Tuning a nanobody against an ETS domain

The surface this nanobody covers on its target, an ETS domain-containing protein, runs across helices, loops and a stretch of strand, mixing hydrophobic side chains with polar and charged ones.

Target sequence: NGPIQLWQFLLDLLMNPNYCHVIAWTGDGWEFKLINPDKVAELWGRQKCKPKMNYEKLSRGLRYYYDKKIIIKTAGKRYVYRFICDMKQLVMSDSPSEL

Starting nanobody: EVQLVESGGGVVQPGGSLRLSCAASGFTNNFGNMYWYRQAAGIERELIASIDSFGVKNYVDSVKGRFTISRDNSENTMYLQMNSLRAEDTGLYYCAKYDITQTDGDYPTLTIRLVWGQGTLVTVSS

Backbone model:
């Protein structure tokens, strides 16, 4: 349906190895880090046609997900978040062959 | 219903060119990566190129400099321009894209599935 959601966008970036120096899984379950949060926000702004998008605004969008049980922030770690919804078939959707 | 439809395959002589198209429809995530794979007879499909919605491209070494991937986000269509074709490029060419959806209900689940087109045949022969 509707327009692209922030969680979908983040997941797509995480699945794309070209962006591994911008956003990456930490290796602890579904935990991820915004390695370059300003760049992530810039890319999100390009996707939404919002050129003034920044990390402050993006992080407010992430806080919306806490009540929705989609994403939470990892306490005590800057820019670290975790998907807490049930993540089915992510393992079965192996990354494409090496490029 | 999510769907990928390839077109543009055909018979061409070595050194020739072909342009493949892949039209995507029904995806909830129109921005994600799109991929070209190829499959020669008796061999597993191999990934040859990828492109994201920002235009970042990747190629395997065997096609670098000869193939160019491109994407028109307004038409939700990906292209593969194949130049300097060789006999070893013969095969069935597929496009692929991940479909990422969320199920409804009390216990929501994110589902990630790689969707394939039907393939378009490229034959390079003298």
């Amino acid at each position: 349906n509707g327009p692209i959601q922030l969680w979908q966008f983040l997941l797509d970036l995480l699945m794309n190895p070209n962006y591994c120096h911008v956003i990456a899984w930490t290796g602890d379950g579904w935990e991820f880090k915004l390695i370059n949060p300003d760049k992530v926000a810039e890319l999100w702004g390009r996707q939404k046609c919002k050129p003034k998008m920044n990390y402050e605004k993006l992080s407010r969008g992430l806080r919306y997900y806490y009540d929705k049980k989609i994403i939470i922030k990892t306490a005590g770690k800057r820019y670290v978040y975790r998907f807490i919804c049930d993540m089915k078939q992510l393992v079965m959707s192996d990354s494409p062959s090496e490029l | 219903e999510v769907q990928l439809v390839e077109s543009g395959g055909g018979v061409v002589q070595p050194g020739g060119s072909l342009r493949l198209s892949c039209a995507a429809s029904g995806f909830t995530n129109n921005f994600g990566n799109m991929y070209w794979y190829r499959q020669a007879a008796g061999i597993e499909r191999e990934l040859i190129a990828s492109i994201d919605s920002f235009g970042v491209k990747n190629y395997v070494d065997s096609v670098k400099g000869r193939f160019t991937i491109s994407r028109d986000n307004s038409e939700n269509t990906m292209y593969l321009q194949m130049n300097s074709l060789r006999a070893e490029d013969t095969g069935l060419y597929y496009c692929a894209k991940y479909d990422i959806t969320q199920t409804d209900g009390d216990y929501p689940t994110l589902t990630i599935r790689l969707v394939w087109g039907q393939g378009t045949l490229v034959t390079v022969s003298s």

Every structure and verdict here comes from computation, not measurement. Residues are numbered sequentially along each chain, with no antibody scheme, and belong to the binder unless marked as the target's. Each candidate is built from and compared with the current lead, initially the starting nanobody.

1. Q: Is the binder predicted to bind better with G32Y and I112V? A: No, worse. In the lead, G32 in CDR1 hydrogen-bonds through its backbone to target D12, while I112 in CDR3 rests on target L11 and M15. The candidate cannot be placed reliably, so crowding by tyrosine and looser packing by valine are only possibilities.

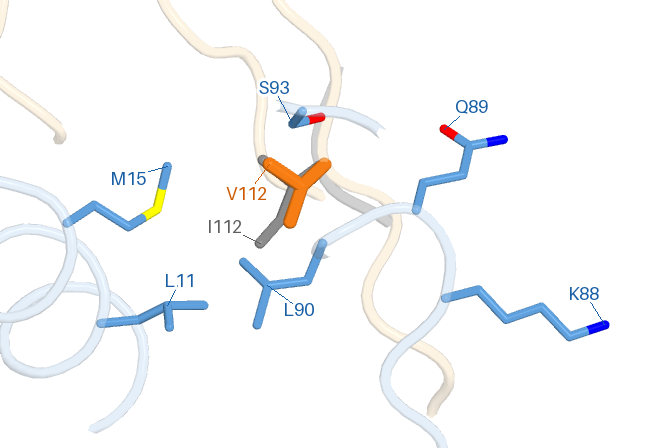
I112V overlaid on the lead's pose near target L11 and M15, with the old side chain gray, the new one orange and target residues blue. Only one of the repeated predictions is pictured each time, with dashes for its possible hydrogen bonds; the text follows the consensus of the predictions, so the two can differ.

2. Q: If the binder carried N33I and V56T, would predicted binding strengthen? A: No, it would stay about the same. Isoleucine in CDR1 still touches target N16 but loses the hydrogen bond to it. Threonine in CDR2 keeps contact with target N18 and adds a hydrogen bond to target Y19, perhaps offsetting that loss. The lead stays.

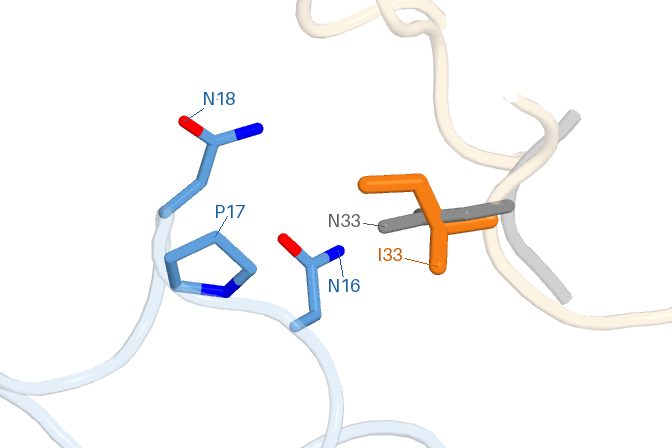
N33I beside target N16, P17 and N18.

3. Q: Would the Y98V, L110N candidate be preferred over the current lead? A: No, the lead is predicted to bind better. In its CDR3, Y98 meets target M15 and P96, and L110 sits among target W7, F83, C85 and M87. No dependable pose emerges, but shrinking one side chain and making the other polar plausibly costs hydrophobic contact.

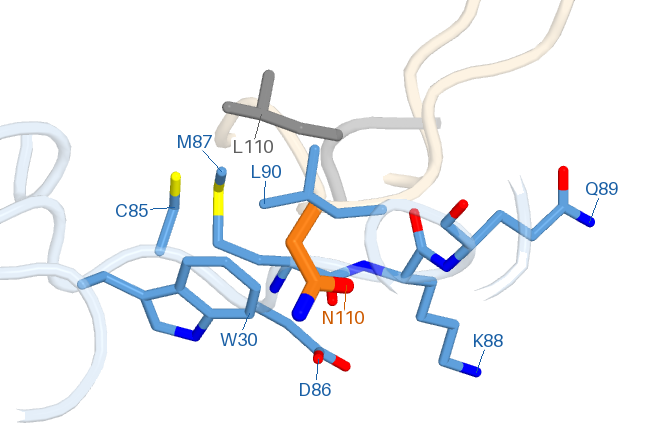
L110N overlaid on the lead's pose near target C85, D86 and M87.

4. Q: Which way does predicted binding move with T28S and F54E? A: Downward. T28 in CDR1 only grazes target N1 and Q8, whereas F54 in CDR2 lies against target F9, L43 and R46. Losing that ring seems the likelier cause, though the substitutions come together and the new pose is uncertain.

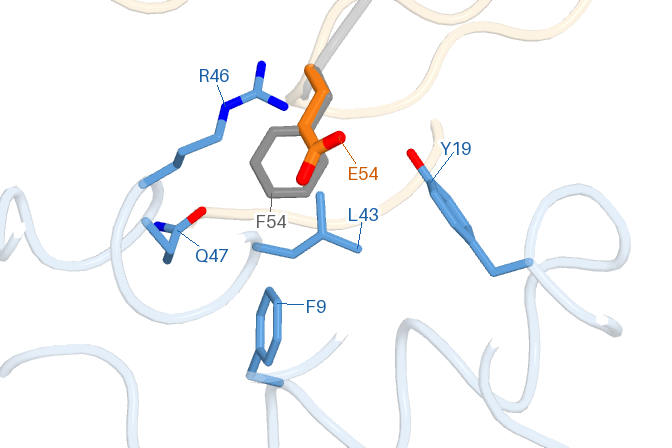
F54E overlaid on the lead's pose near target F9, L43 and R46.

5. Q: Does Y98M improve predicted binding? A: No, it worsens it. The lead's tyrosine touches target M15 and P96. Methionine's contacts cannot be read with confidence, but a flexible chain may be a poor replacement for a broad, rigid ring.

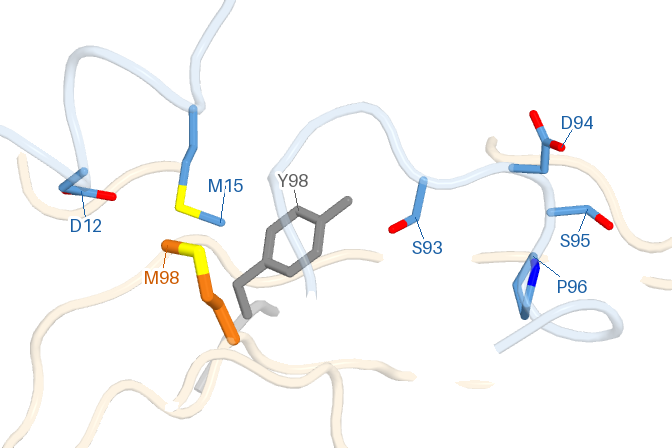
Y98M near target M15 and P96.

6. Q: With D52N, would modelled binding get stronger? A: No, it would weaken. D52 in CDR2 hydrogen-bonds to N16 and Y19 on a target loop. Asparagine removes the charge and swaps an accepting oxygen for a donor group, which may spoil those bonds, though there is no reliable pose to check.

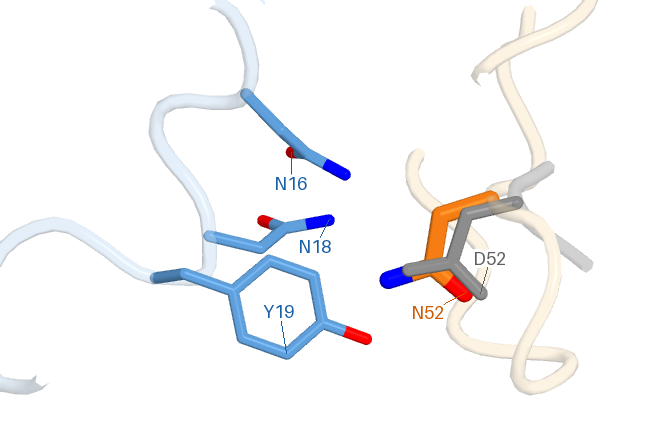
D52N overlaid on the lead's pose near target N16, N18 and Y19.

7. Q: Would F54L with T109D be preferred for engaging the target? A: No, the prediction favors the lead. Leucine removes the ring facing target F9, L43 and R46, and aspartate puts a negative charge where T109 in CDR3 touches target D86 and K88. Lost packing or repulsion from target D86 could be responsible; the pose is unresolved.

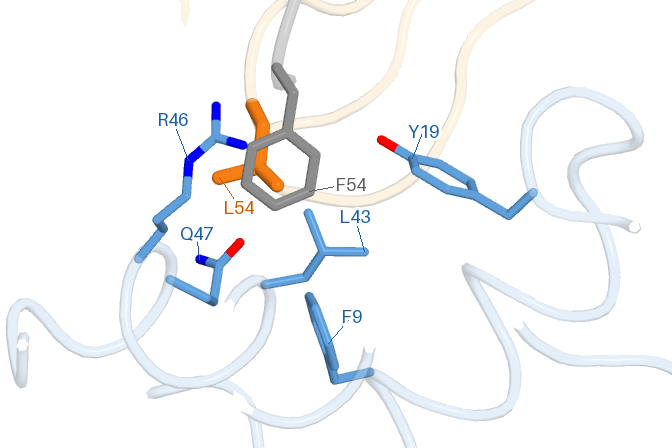
F54L near target F9, L43 and R46.

8. Q: Where does computed binding go with F31N and I100H? A: Nowhere; it stays roughly flat. F31's broad contact with target I4, Q8, F9, D12 and Q47 nearly vanishes. Histidine in CDR3 keeps contact with target W7 and L11 and adds hydrogen bonds to target Q8 and D12. The pose shifts, and gains may balance losses. Neither substitution is kept.

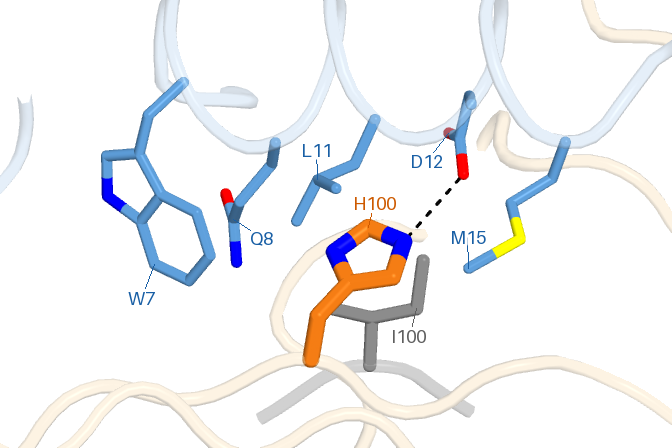
I100H near target W7, Q8, L11 and D12.

9. Q: Is the binder expected to bind better with N29S and L110I? A: Yes, far better, and both carry forward in a new lead. Position 29 in CDR1 only brushes the target before and after. I110 keeps leucine's neighbors, target W7, F83, C85 and M87, and its backbone bonds to target D86 and K88, while I112 gains contact with target Q89. Beta-branched isoleucine favors an extended backbone and may steady this strand pairing, but neither substitution is tested alone.

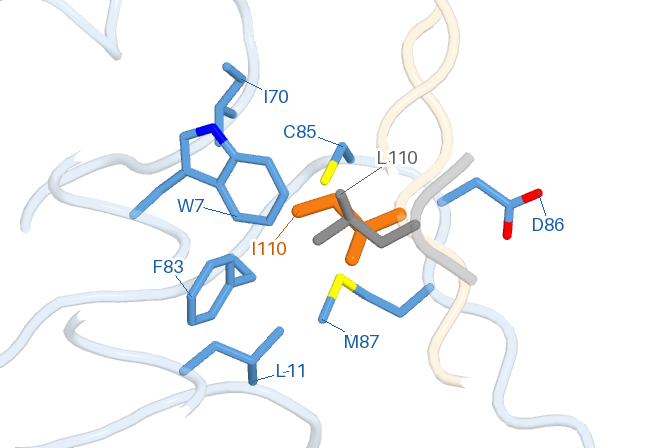
L110I among target W7, F83, C85 and M87.

10. Q: If the binder carried Y98A and R113W, would predicted binding strengthen? A: No, it would weaken sharply. Alanine removes the ring resting on target M15, and tryptophan adds bulk where R113 in CDR3 skims target L90. Without a trustworthy pose, the cause is unclear, though the result fits the earlier losses on replacing Y98.

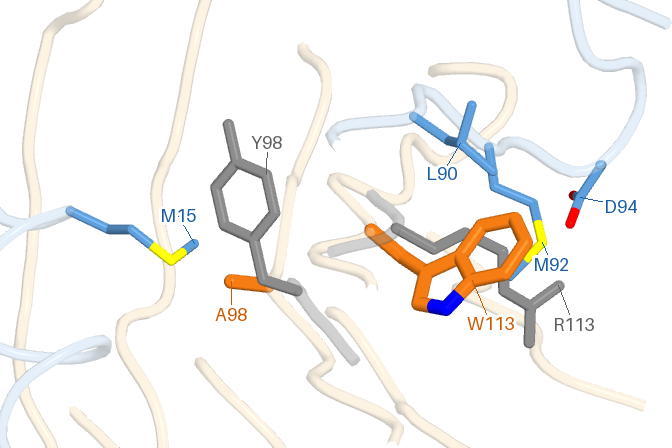
Y98A and R113W near target M15 and L90.

11. Q: Would I100W be preferred over the current lead? A: No, the lead is predicted to bind far better. Tryptophan touches target W7, L11 and M15 just as isoleucine does, and contacts even appear elsewhere. The contacts do not explain the drop; the large ring may fit awkwardly against this helix.

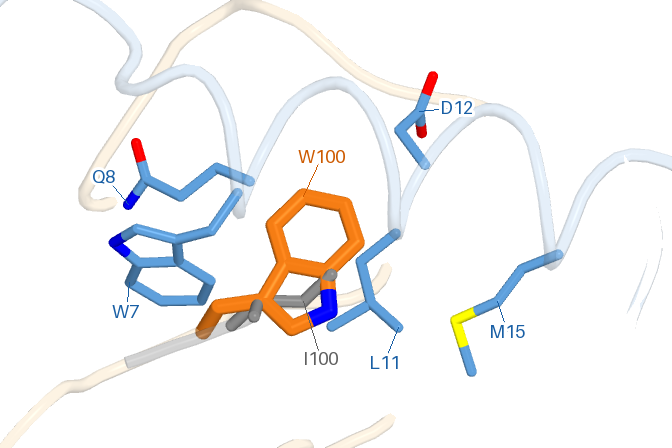
I100W near target W7, L11 and M15.

12. Q: Which way does predicted binding move with T28A? A: It stays about level, and the lead is unchanged. In the lead, T28 hydrogen-bonds to target Q8 and the backbone of target G2. Alanine only brushes target N1 and G2, suggesting those bonds contribute little.

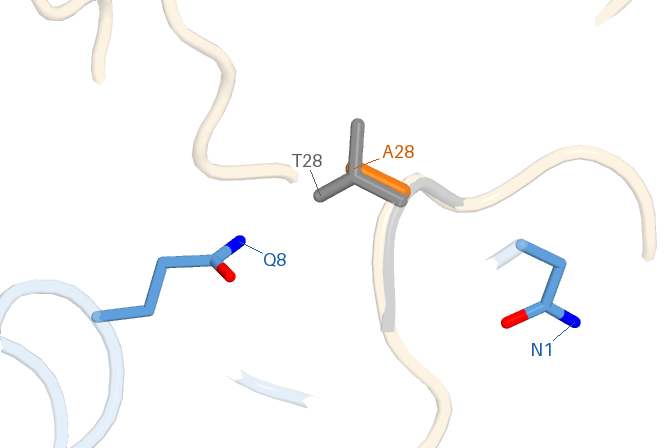
T28A near target N1 and Q8.

13. Q: Do G32R and N58S improve modelled binding? A: No, it gets worse. Arginine, like glycine, hardly reaches target D12, while the shorter serine in CDR2 loses the hydrogen bond to target N18. CDR1 contacts also rearrange, with F31 leaving target F9 and Q47. Either substitution could be responsible.

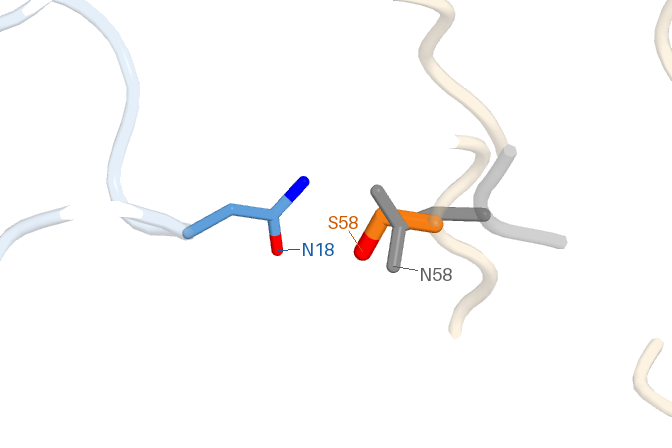
N58S beside target N18.

14. Q: With F54E and N58Q, would computed binding get stronger? A: No, it would weaken. Glutamine preserves the hydrogen bond to target N18. Glutamate forms a salt bridge with target R46 but gives up the ring's packing against target F9, L43 and R46. That trade is the likelier cause, although it is not isolated.

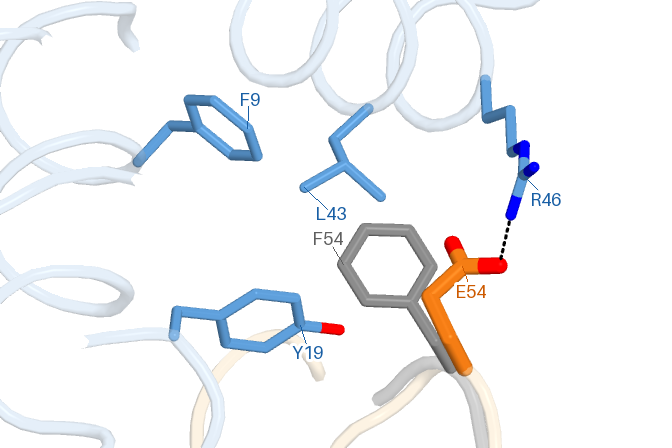
F54E near target F9, L43 and R46.

15. Q: Would T109N be preferred for engaging the target? A: No, the lead is expected to bind better. Threonine touches target D86 and K88, and asparagine keeps only the former. Losing a beta-branched residue may also make this stretch less suited to strand pairing.

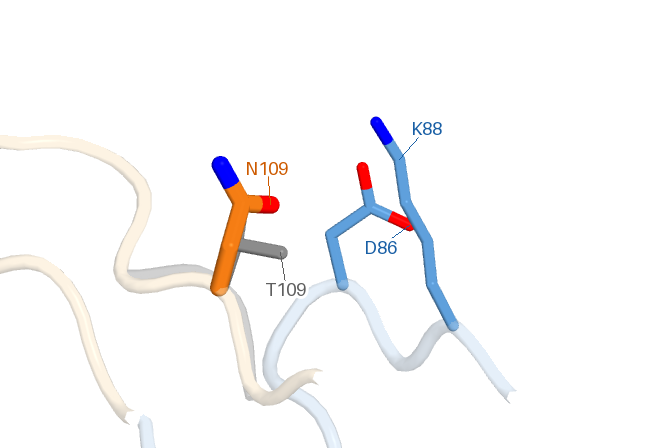
T109N beside target D86 and K88.

16. Q: Where does predicted binding go with F27G and I110L? A: Steeply downward. Position 27 in CDR1 still just grazes target N1, and leucine keeps isoleucine's contacts. However, P108 loses its backbone bond to target D86, and F31 leaves target F9 and Q47. This fits a preference for isoleucine at 110, but glycine may also loosen CDR1.

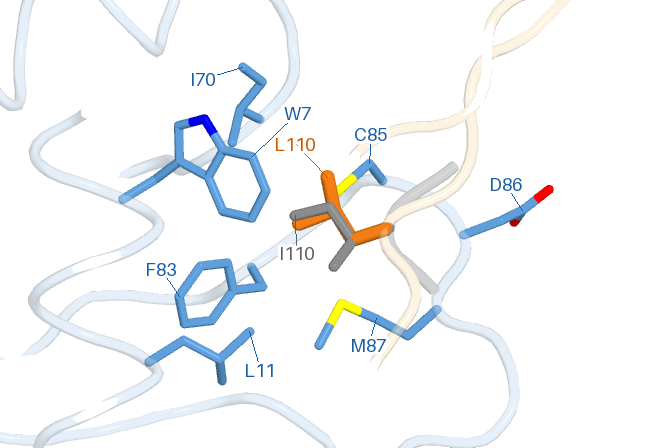
I110L among target W7, F83, C85 and M87.

17. Q: Is the binder predicted to bind better with T101L? A: No, worse. T101 in CDR3 lightly touches target W7, while leucine makes no lasting contact. Neighboring Q102 loses its hydrogen bond to target W7, so threonine may help by shaping the loop.

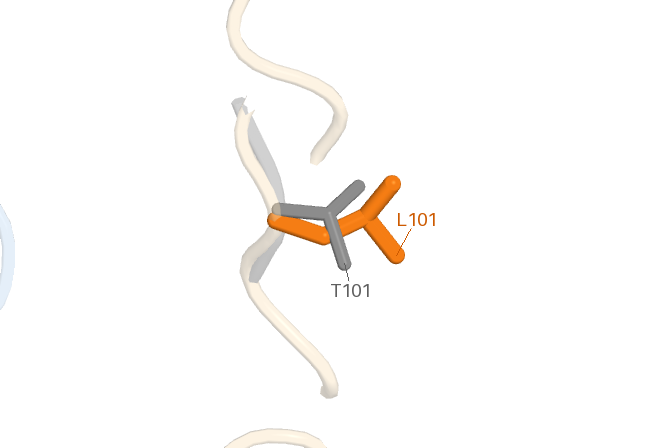
T101L, with no target residue close enough to draw.

18. Q: If the binder carried I112N, would modelled binding strengthen? A: No, it would weaken greatly. I112 lies against target L11, M15 and Q89 and pairs its backbone with target K88 and L90. Asparagine touches target M15 and L90, but loses target L11, Q89 and the backbone bond to L90. A polar amide probably suits this hydrophobic spot poorly.

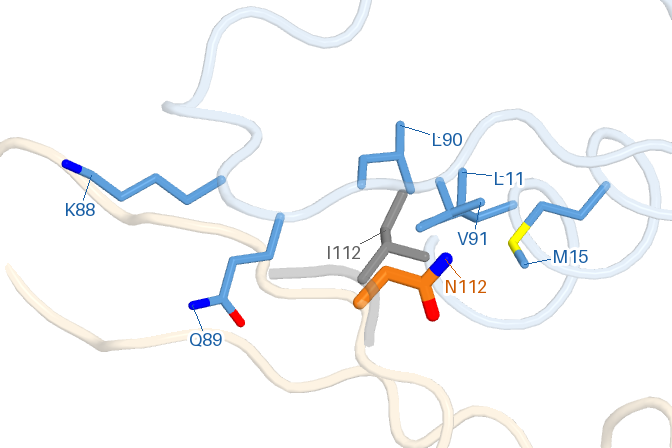
I112N near target L11, M15, Q89 and L90.

19. Q: Would P108T be preferred over the current lead? A: Yes, it is predicted to bind better and becomes the lead. Like proline, threonine at this CDR3 position touches target C85 and pairs its backbone with target D86. Elsewhere, I112 gains contact with target W30, but so it does in some losing candidates. The contacts thus explain little; threonine may simply suit a strand better.

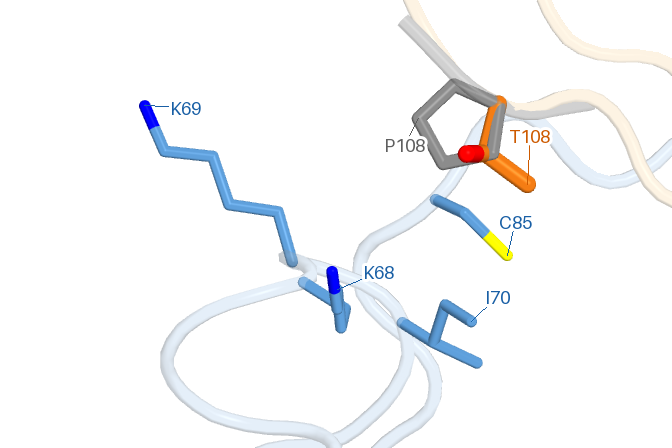
P108T near target K69, I70 and C85.

The best design overall carries N29S, P108T and L110I. It is predicted to bind far better than the start, with a confidently modelled interface.

Final sequence: EVQLVESGGGVVQPGGSLRLSCAASGFTSNFGNMYWYRQAAGIERELIASIDSFGVKNYVDSVKGRFTISRDNSENTMYLQMNSLRAEDTGLYYCAKYDITQTDGDYTTITIRLVWGQGTLVTVSS

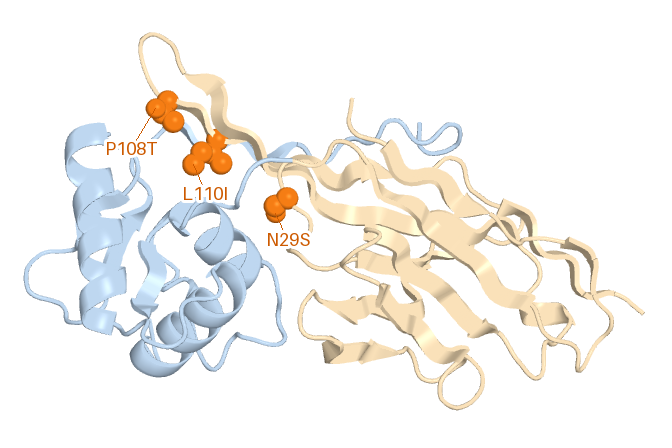
The final complex, with the target pale blue, the binder pale orange and the side chains changed by N29S, P108T and L110I as orange spheres.

So what does this target want? The predictions favor a CDR3 that pairs its backbone with the target strand from D86 to L90, using beta-branched residues: threonine at 108 and 109, and isoleucine at 110 and 112 to meet the hydrophobic surface. The credit for I110 remains shared with S29. They also favor aromatic rings at 54 and 98, aspartate at 52 facing target N16 and Y19, a moderately sized residue at 100 and threonine at 101.

Position 28 tolerates alanine, and 31, 33 and 56 accept changes in the pairs tried. The predictions argue against tryptophan at 100, asparagine along the paired strand, and trading the ring at 54 for a salt bridge. Extra contacts alone do not make a better predicted binder here.